The site on this NUMOD4 domain-containing protein, from the Terrabacteria group, posed a problem of mixed chemistry. It consisted mostly of loops, with arginines, amides and hydroxyl groups interspersed among tyrosines, prolines and aliphatic side chains. A binder had to cover the nonpolar surface while offering partners to the polar groups it took out of water.

Target sequence: MIETVWKRIKGCEGQVFKQIRGGEFTYKVKGNSIELSRTNYSISKNTFKEALKYVPLENTVPVQHLPAPSYLFAILMDKRIRQNDW

Starting antibody Fv: VH: QVQLVQSGAEVKKPGSSVKVSCKASGGSFNESIFSWVRQAPGQGLEYLGYIIVLINLANYNEKFKGRVTITADKSTSTAYMELSSLRSEDTAVYYCARHEYDDDESFRTILVWGQGTMVTVSS VL: DVVMTQSPLSLPVTLGQPASISCRSSQSLLFDFGINFLNWFQQRPGQSPRRLIYKASNRASGVPDRFSGSGSGTDFTLKISRVEAEDVGVYYCMQSLEGLHTFGQGTKLEIK

Predicted complex (target, then binder):
């Protein structure tokens, strides 16, 4: 699953994503990580692999042990990334 | 209104274990995150670890790795901290604490503290 | 590990005078939306800690406006504009950027 989802994440590089209250961001792909437009944090492919254990997400609680929970939520619950698989 | 009520004071011998309870009322227990913090007499605050109740996942301060276990019981709305192989240096007040968070800001911090549980380790 | 360093560790103050406590982190606590993951707690004698300031400068509910927080990145300050007798206690800064939080050593405020 992570390999398919990672391809989707890479395919959305530079596209606009929205947080729950409508805040907008983009990301750039660098190797096996993404760099967020609005923060100093990067999110690794392995972080997404771990987060995928808890999809679908109703809130950020299941991923509060991971970096950048709000961005994990926004990306993984976006239609372009989830594509009805969760 | 969220309240945290901890179990009573304990006197323990070196080498034994202690399990402190923290009963929560108010709010949603299943979506809670609890921390444990201790304070030796006359000393500062020291963070032990936390548990995400919903996924039953605990993370621990490396200093206490192997000696501390943090758990939660959804049926009684109670969080627990167990410390094993007790030493005199473990004499402290142990606090549970409930977090707050914001889903958009990735912000999480301690909101509410329990009253504390004194654990005394002496021969 | 994010190391939090407070100064001074002991702060005697005359009633009605200002007090200032410094907190420095070993790495930046600045994150998304310009938010600093720095918190201040007050522990009165014999009591549990209570939250004073979150996000470096936001007063928690019920905290008097004589308490204020400032700073960004690695350097933070808690100020009390006019110290009252009820302000006696120990003050701690805490980083909440990483899931395993860390505290400063504490600053004991007392009336001289």
């Amino acid at each position: 699953m992570i390999e398919t989802v990672w391809k989707r994440i890479k395919g959305c590089e530079g596209q606009v994503f929205k947080q729950i209250r409508g805040g907008e961001f983009t990301y750039k792909v660098k190797g096996n990580s993404i760099e967020l437009s609005r923060t100093n944090y990067s999110i690794s492919k392995n972080t997404f692999k771990e987060a995928l254990k808890y999809v679908p997400l109703e809130n950020t609680v299941p991923v509060q042990h991971l970096p950048a929970p709000s961005y994990l939520f926004a990306i993984l619950m976006d239609k372009r990334i989830r594509q009805n698989d969760w | 209104q969220v309240q945290l009520v901890q179990s009573g004071a304990e006197v323990k011998k070196p080498g034994s274990s202690v399990k402190v309870s923290c009963k929560a009322s108010g709010g949603s227990f299943n979506e809670s995150i609890f921390s444990w913090v201790r304070q030796a007499p006359g000393q500062g605050l020291e963070y032990l670890g936390y548990i995400i109740v919903l996924i039953n996942l605990a993370n621990y301060n490396e200093k206490f790795k192997g000696r501390v276990t943090i758990t939660a019981d959804k049926s009684t709305s109670t969080a627990y901290m167990e410390l094993s192989s007790l030493r005199s240096e473990d004499t402290a007040v142990y606090y549970c604490a409930r977090h707050e968070y914001d889903d958009d800001e990735s912000f999480r911090t301690i909101l509410v503290w329990g009253q504390g549980t004194m654990v005394t380790v002496s021969s | 590990d994010v190391v939090m360093t407070q100064s001074p560790l002991s702060l005697p103050v005359t009633l009605g005078q200002p007090a200032s406590i410094s907190c420095r982190s070993s790495q930046s606590l600045l994150f998304d939306f310009g938010i600093n993951f720095l918190n201040w707690f007050q522990q009165r004698p014999g009591q549990s800690p209570r939250r004073l300031i979150y996000k470096a400068s936001n007063r928690a509910s019920g905290v008097p406006d004589r308490f204020s927080g400032s700073g960004s990145g690695t350097d933070f300050t808690l100020k009390i504009s006019r110290v009252e007798a009820e302000d006696v206690g120990v003050y701690y800064c805490m980083q909440s950027l990483e899931g395993l939080h860390t505290f400063g050593q504490g600053t004991k405020l007392e009336i001289k």

Every structure and outcome here was computed, and none was measured. Binder residues carry HC for the heavy chain or LC for the light chain, and residues without a prefix belong to the target. Numbering is sequential along each chain and follows no antibody scheme.

## Round 1: HC 50, 101 and 104

HC Y50L, HC Y101S and HC D104N were made together. HC Y50 had grazed H65, and HC Y101 had rested on V61. HC D104 had lain against I20 and R21, with a salt bridge to R21 and backbone-mediated hydrogen bonds to Q19, I20, R21 and S70.

Judged against the starting design, the variant's predicted hold was far looser. No reliable bound arrangement emerged. Losing the charge beside R21 may have contributed, but the substitutions could not be separated.

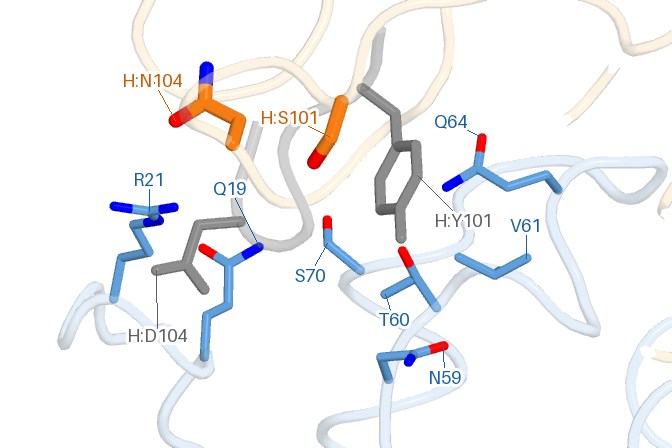
HC D104N and HC Y101S near Q19, R21, V61 and S70, with old side chains gray, new ones orange and target residues blue. In every panel, a dashed line is a polar contact in that particular model; a bond that most other predictions lack is treated as absent in the text.

## Round 2: HC 31

HC E31L replaced a glutamate that had hydrogen-bonded to N59 while lying close to E58. The substitution was predicted to improve binding, and the variant became the running best.

The leucine only brushed N59 and V61, so the benefit probably came from removing repulsion with E58. Elsewhere, LC D32 gained a hydrogen bond to Q19 and a salt bridge to R38, while HC D102 lost its bridge to R21 and HC D103 lost contacts with T60.

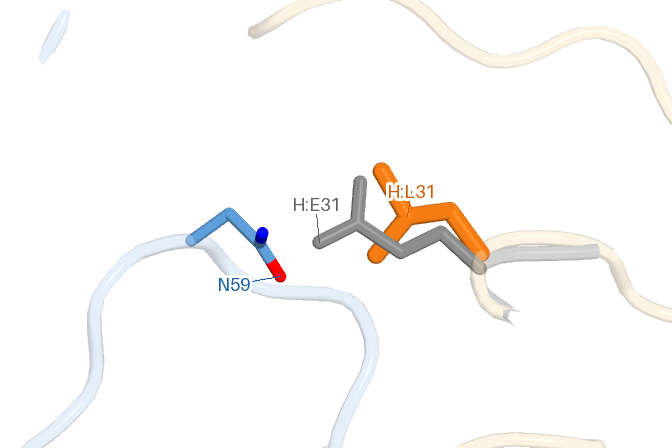
HC E31L beside target N59.

## Round 3: HC 52 and 108, LC 31

This round combined HC I52V, HC R108L and LC F31K. HC I52 had sat against V61, Q64 and H65, HC R108 had skimmed P69, and LC F31 had nestled among T39, Y41, A68 and Y71.

The prediction placed the variant far below the running best, without a dependable complex. Putting a charged lysine into a largely aromatic niche was a plausible cause, though not tested alone.

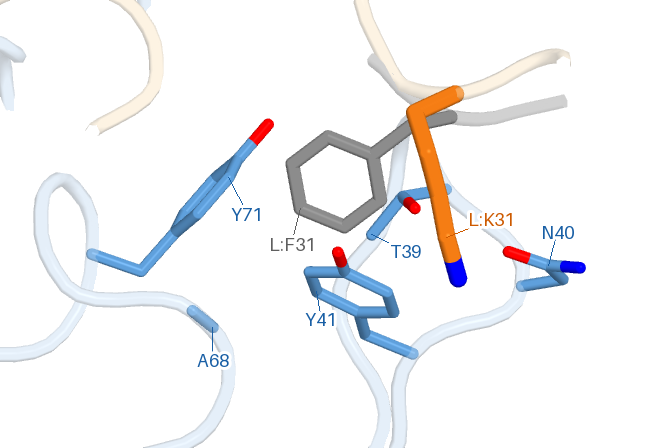
LC F31K among T39, Y41, A68 and Y71.

## Round 4: LC 32

LC D32E lengthened an aspartate that had bridged to R38, hydrogen-bonded to Q19 and Y71, and leaned on Y71. Versus the running best, the variant was expected to be the weaker binder.

Glutamate kept only the Y71 hydrogen bond, and neighboring LC F31 lost contact with T39. With the charge unchanged, the extra methylene probably carried the carboxylate out of position.

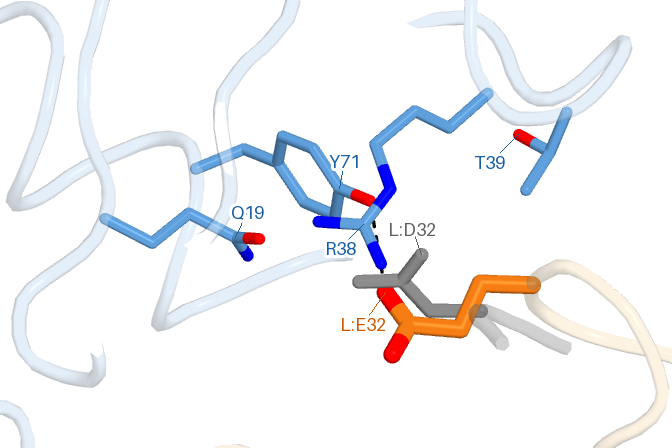
LC D32E with Q19, R38, T39 and Y71.

## Round 5: HC 101

HC Y101I replaced a tyrosine lying against N59 and V61. The modelled hold was neither clearly firmer nor looser, so the running best stayed.

Isoleucine settled against Q64 instead, apparently trading one packing arrangement for another of similar worth.

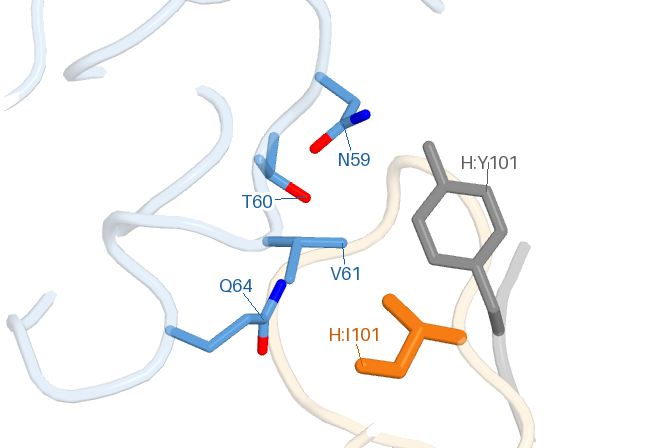
HC Y101I near N59, V61 and Q64.

## Round 6: HC 52 and 108, LC 32

HC I52L, HC R108Q and LC D32S came together. HC I52 had contacted V61, Q64 and H65, HC R108 had just reached P69, and LC D32 had engaged Q19, R38 and Y71.

The set was predicted to make binding far worse, and the binder could not be placed with confidence. Serine could not have kept the R38 salt bridge, although either HC substitution may also have mattered.

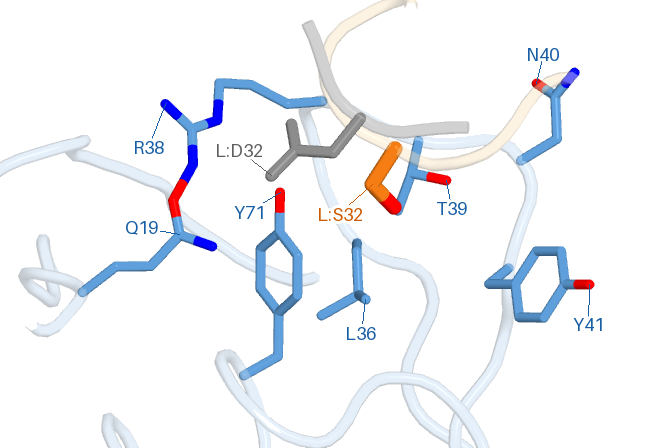
LC D32S near Q19, R38 and Y71, with the variant laid onto the earlier design's pose.

## Round 7: HC 50

HC Y50L, on its own, replaced the tyrosine that lightly touched H65. The computation put it far below the running best.

Leucine made no consistent contact with the target, but losing so light a touch did not explain the drop. The ring may have supported the binder's own loops. This substitution could have accounted for much of the result in round 1.

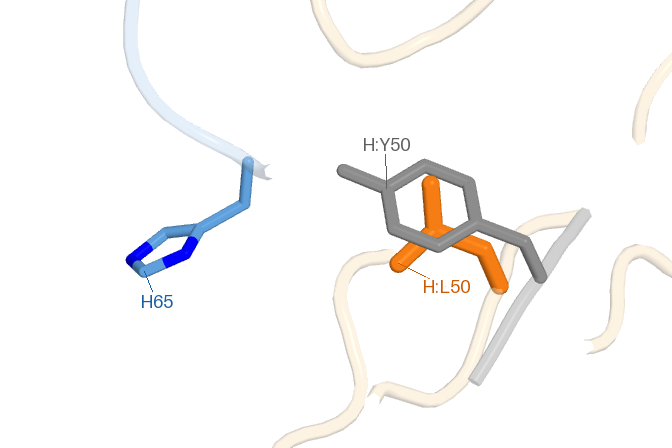
HC Y50L beside target H65.

## Round 8: HC 33 and 105, LC 97

The substitutions were HC I33N, HC E105Y and LC L97Y. HC I33 had rested on Q64 and LC L97 on Y41. HC E105 had covered P69 and S70, hydrogen-bonding to the side chain and backbone of S70. The variant was predicted to be a much weaker binder than the running best.

HC N33 hydrogen-bonded to Q64, HC Y105 lay against R21, and LC Y97 kept the Y41 contact while adding a backbone hydrogen bond to it. HC D102 regained its R21 bridge. These gains may have failed to repay the loss of a carboxylate at S70.

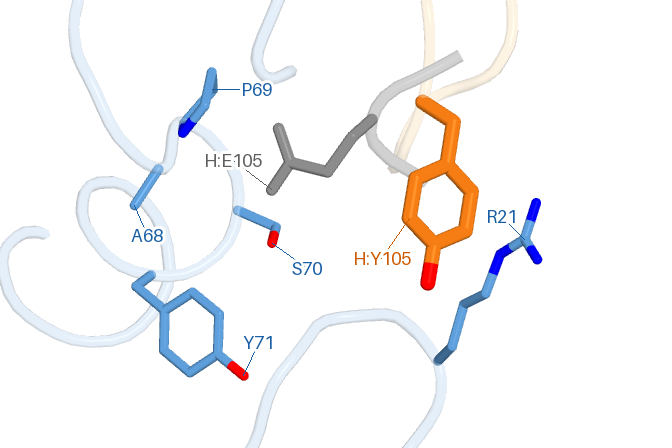
HC E105Y with R21, P69 and S70.

## Round 9: HC 101, 105 and 106

HC Y101I, HC E105G and HC S106D all fell in CDR-H3. HC Y101 had touched N59 and V61, HC E105 had engaged P69 and S70, and HC S106 had lacked a stable partner. The predicted hold was firmer, and all three entered the running best.

HC D106 took over the hydrogen bonds to S70, while the backbone of HC G105 bonded to T60 and Q64. HC I101 and HC R108 pressed against Q64, and LC D32 lost its Q19 bond. Since HC Y101I alone had been neutral, the likely explanation was that relocating the acid kept S70 satisfied while glycine let the backbone approach the target.

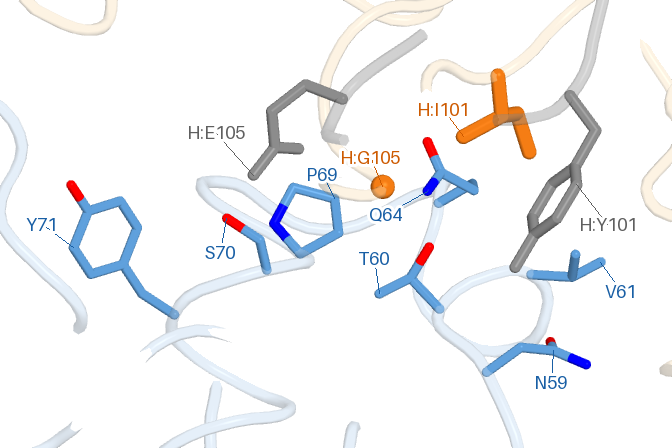
HC E105G and HC Y101I near T60, V61, Q64 and S70.

## Round 10: HC 106 and 108, LC 33

HC D106S, HC R108F and LC F33E were tried together. HC D106 had hydrogen-bonded to S70, HC R108 had bonded to the side chain and backbone of Q64, and LC F33 had lain against R38. In the model, they made binding far worse.

HC S106 only grazed S70 and nearby residues, HC F108 met Q64 without hydrogen bonds, and LC E33 scarcely reached R38 despite its opposite charge. Lost hydrogen bonds and lost aromatic packing could both have contributed.

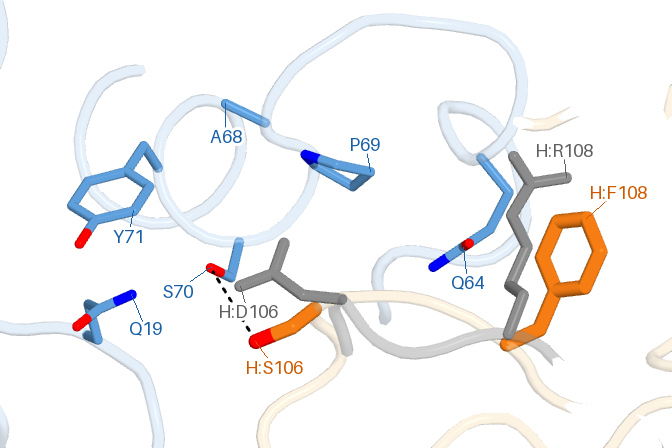
HC D106S and HC R108F near Q64, P69 and S70.

## Round 11: HC 103, 106 and 108

HC D103M, HC D106Y and HC R108H replaced residues that had, respectively, touched R21, bonded to S70 and bonded to Q64. The prediction ranked the variant below the running best.

HC M103 rested on N59, HC Y106 covered S70 without hydrogen bonds, and HC H108 hardly reached Q64. LC D32 gained a bond to Q19 and LC F33 met Q19 and R21, but LC F31 left A68 and Y71, and LC L97 left Y41. The missing bonds to S70 and Q64 were a plausible cost.

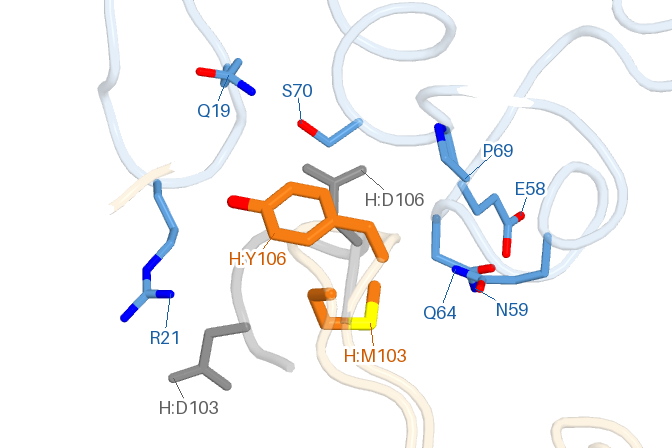
HC D106Y and HC D103M with R21, N59 and S70.

## Round 12: HC 50, LC 31 and 32

This round joined HC Y50Q, LC F31W and LC D32L. HC Y50 had brushed H65, and LC D32 had bonded to Y71. LC F31 had fitted against Y41, A68 and Y71, its backbone bonded to T39.

The variant was expected to bind far more weakly than the running best, and it gave no trustworthy complex. After round 7, losing HC Y50 was a suspect, though a bulkier ring or a missing acid in the LC could have added to it.

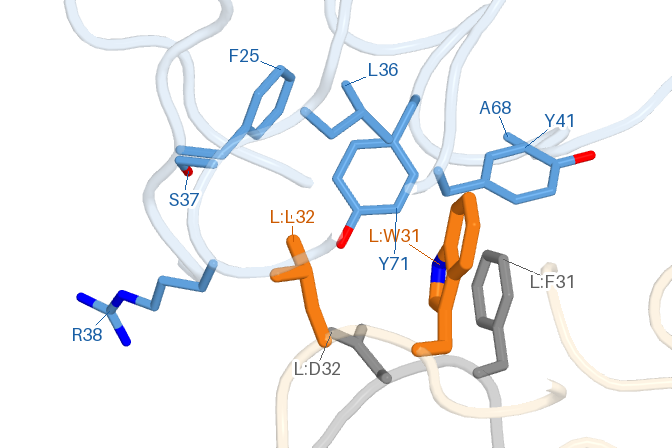
LC F31W and LC D32L near R38, Y41, A68 and Y71.

## Round 13: HC 31 and 104, LC 97

HC L31M, HC D104L and LC L97I were combined. HC L31 had skimmed N59 and V61, HC D104 by now merely lay against R21, and LC L97 had rested on Y41. The computed hold was firmer than that of the running best, and all three were carried forward.

HC M31 settled on V61 and HC L104 on I20, while LC I97 kept only a light touch on Y41. LC F33 gained contact with Q19. Better nonpolar coverage was the likely reason, though no substitution was isolated.

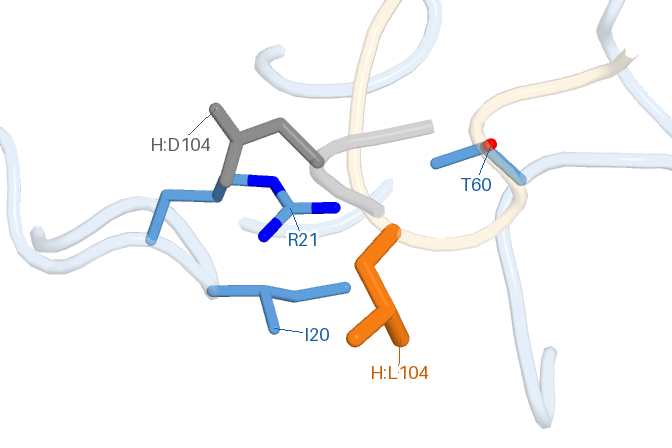
HC D104L near I20, R21 and T60, with the old binder laid onto the new pose.

## Round 14: HC 103 and 106, LC 31

The substitutions were HC D103N, HC D106L and LC F31V. HC D103 had touched N59 and bonded through its backbone to T60. HC D106 had contacted P69 and bonded to S70, and LC F31 had met T39, Y41 and A68. Modelling placed the variant far below the running best.

HC N103 only grazed R21, HC L106 found no lasting partner, and LC V31 scarcely met Y41. HC I101 gained V61, but HC G105 lost its Q64 bond. The variant probably suffered from weakening polar and aromatic anchors at once.

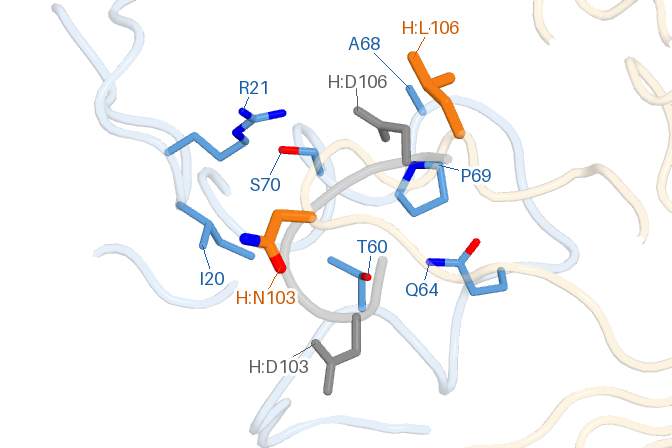
HC D106L and HC D103N with R21, T60, P69 and S70.

## Round 15: HC 108

HC R108F replaced an arginine that by this stage only brushed Q64. Versus the running best, the variant was predicted to be the weaker binder.

The ring lay more fully against Q64, yet LC F31 lost A68 and LC F33 lost Q19. The local gain may have shifted the binder at the expense of the LC.

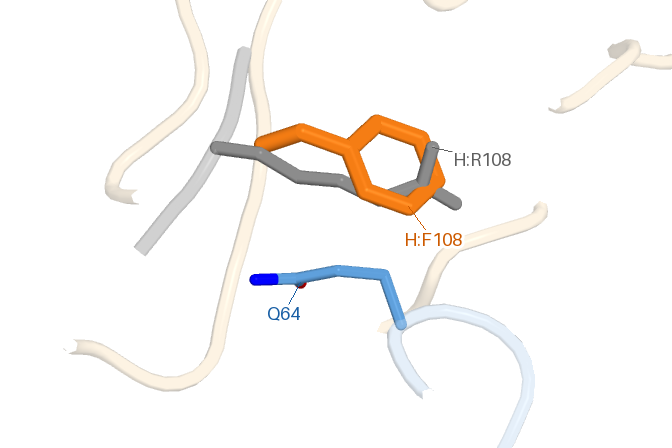
HC R108F beside target Q64.

## Round 16: HC 55, 102 and 105

HC I55V, HC D102T and HC G105F were made together. HC I55 had sat against Y54 and P62, and HC D102 had bridged to R21 with a backbone bond to T60. The HC G105 backbone had bonded to T60 and Q64. The predicted hold was far looser than that of the running best.

HC V55 kept the same partners and HC D106 gained A68, but HC T102 only skimmed T60, and HC F105 just reached R21 and Q64. The lost polar contacts pointed to the CDR-H3 substitutions as the likelier causes.

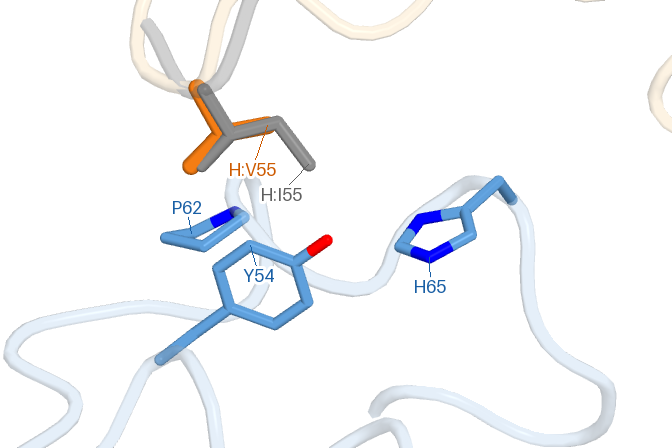
HC I55V with Y54, P62 and H65.

## The resulting design

The best design came from round 13 and was predicted to bind far better than the start, with a confidently modelled interface. It carried HC E31M, HC Y101I, HC D104L, HC E105G, HC S106D and LC L97I.

Final sequence: VH: QVQLVQSGAEVKKPGSSVKVSCKASGGSFNMSIFSWVRQAPGQGLEYLGYIIVLINLANYNEKFKGRVTITADKSTSTAYMELSSLRSEDTAVYYCARHEIDDLGDFRTILVWGQGTMVTVSS VL: DVVMTQSPLSLPVTLGQPASISCRSSQSLLFDFGINFLNWFQQRPGQSPRRLIYKASNRASGVPDRFSGSGSGTDFTLKISRVEAEDVGVYYCMQSIEGLHTFGQGTKLEIK

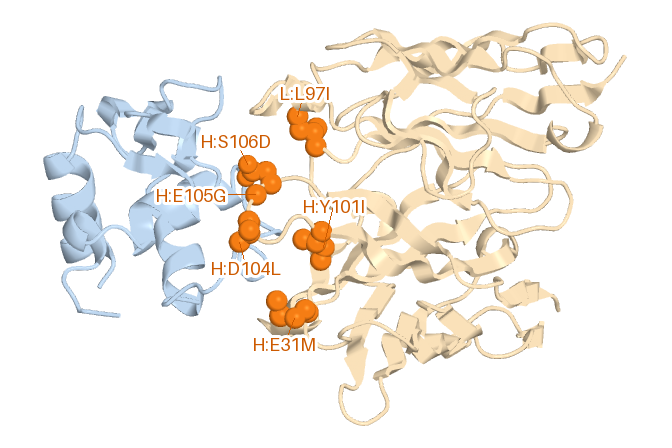
The whole final complex, with the target pale blue, the binder pale orange and side chains that differ from the start as orange spheres.

## What the target wanted

The predictions favored carboxylates at HC 106 for S70, HC 102 for R21, and LC 32 for Q19, R38 and Y71, where aspartate did better than glutamate. They also favored a CDR-H3 backbone close to T60 and Q64, with glycine at HC 105.

Nonpolar side chains carried much of the rest. HC M31 met V61, HC L104 met I20, and HC I33 and HC I101 met Q64, while the aliphatic residues of CDR-H2 covered Y54, P62 and H65. Phenylalanines served at LC 31, against Y41, and LC 33, against R21 and R38.

Single substitutions argued against an acid at HC 31 near E58, leucine in place of HC Y50, and phenylalanine in place of HC R108, so a light contact did not mark a position as free to change. Less certainly, because the evidence came from combinations, the predictions disfavored leaving S70 without an acidic partner, putting a ring at HC 105, or replacing LC F31.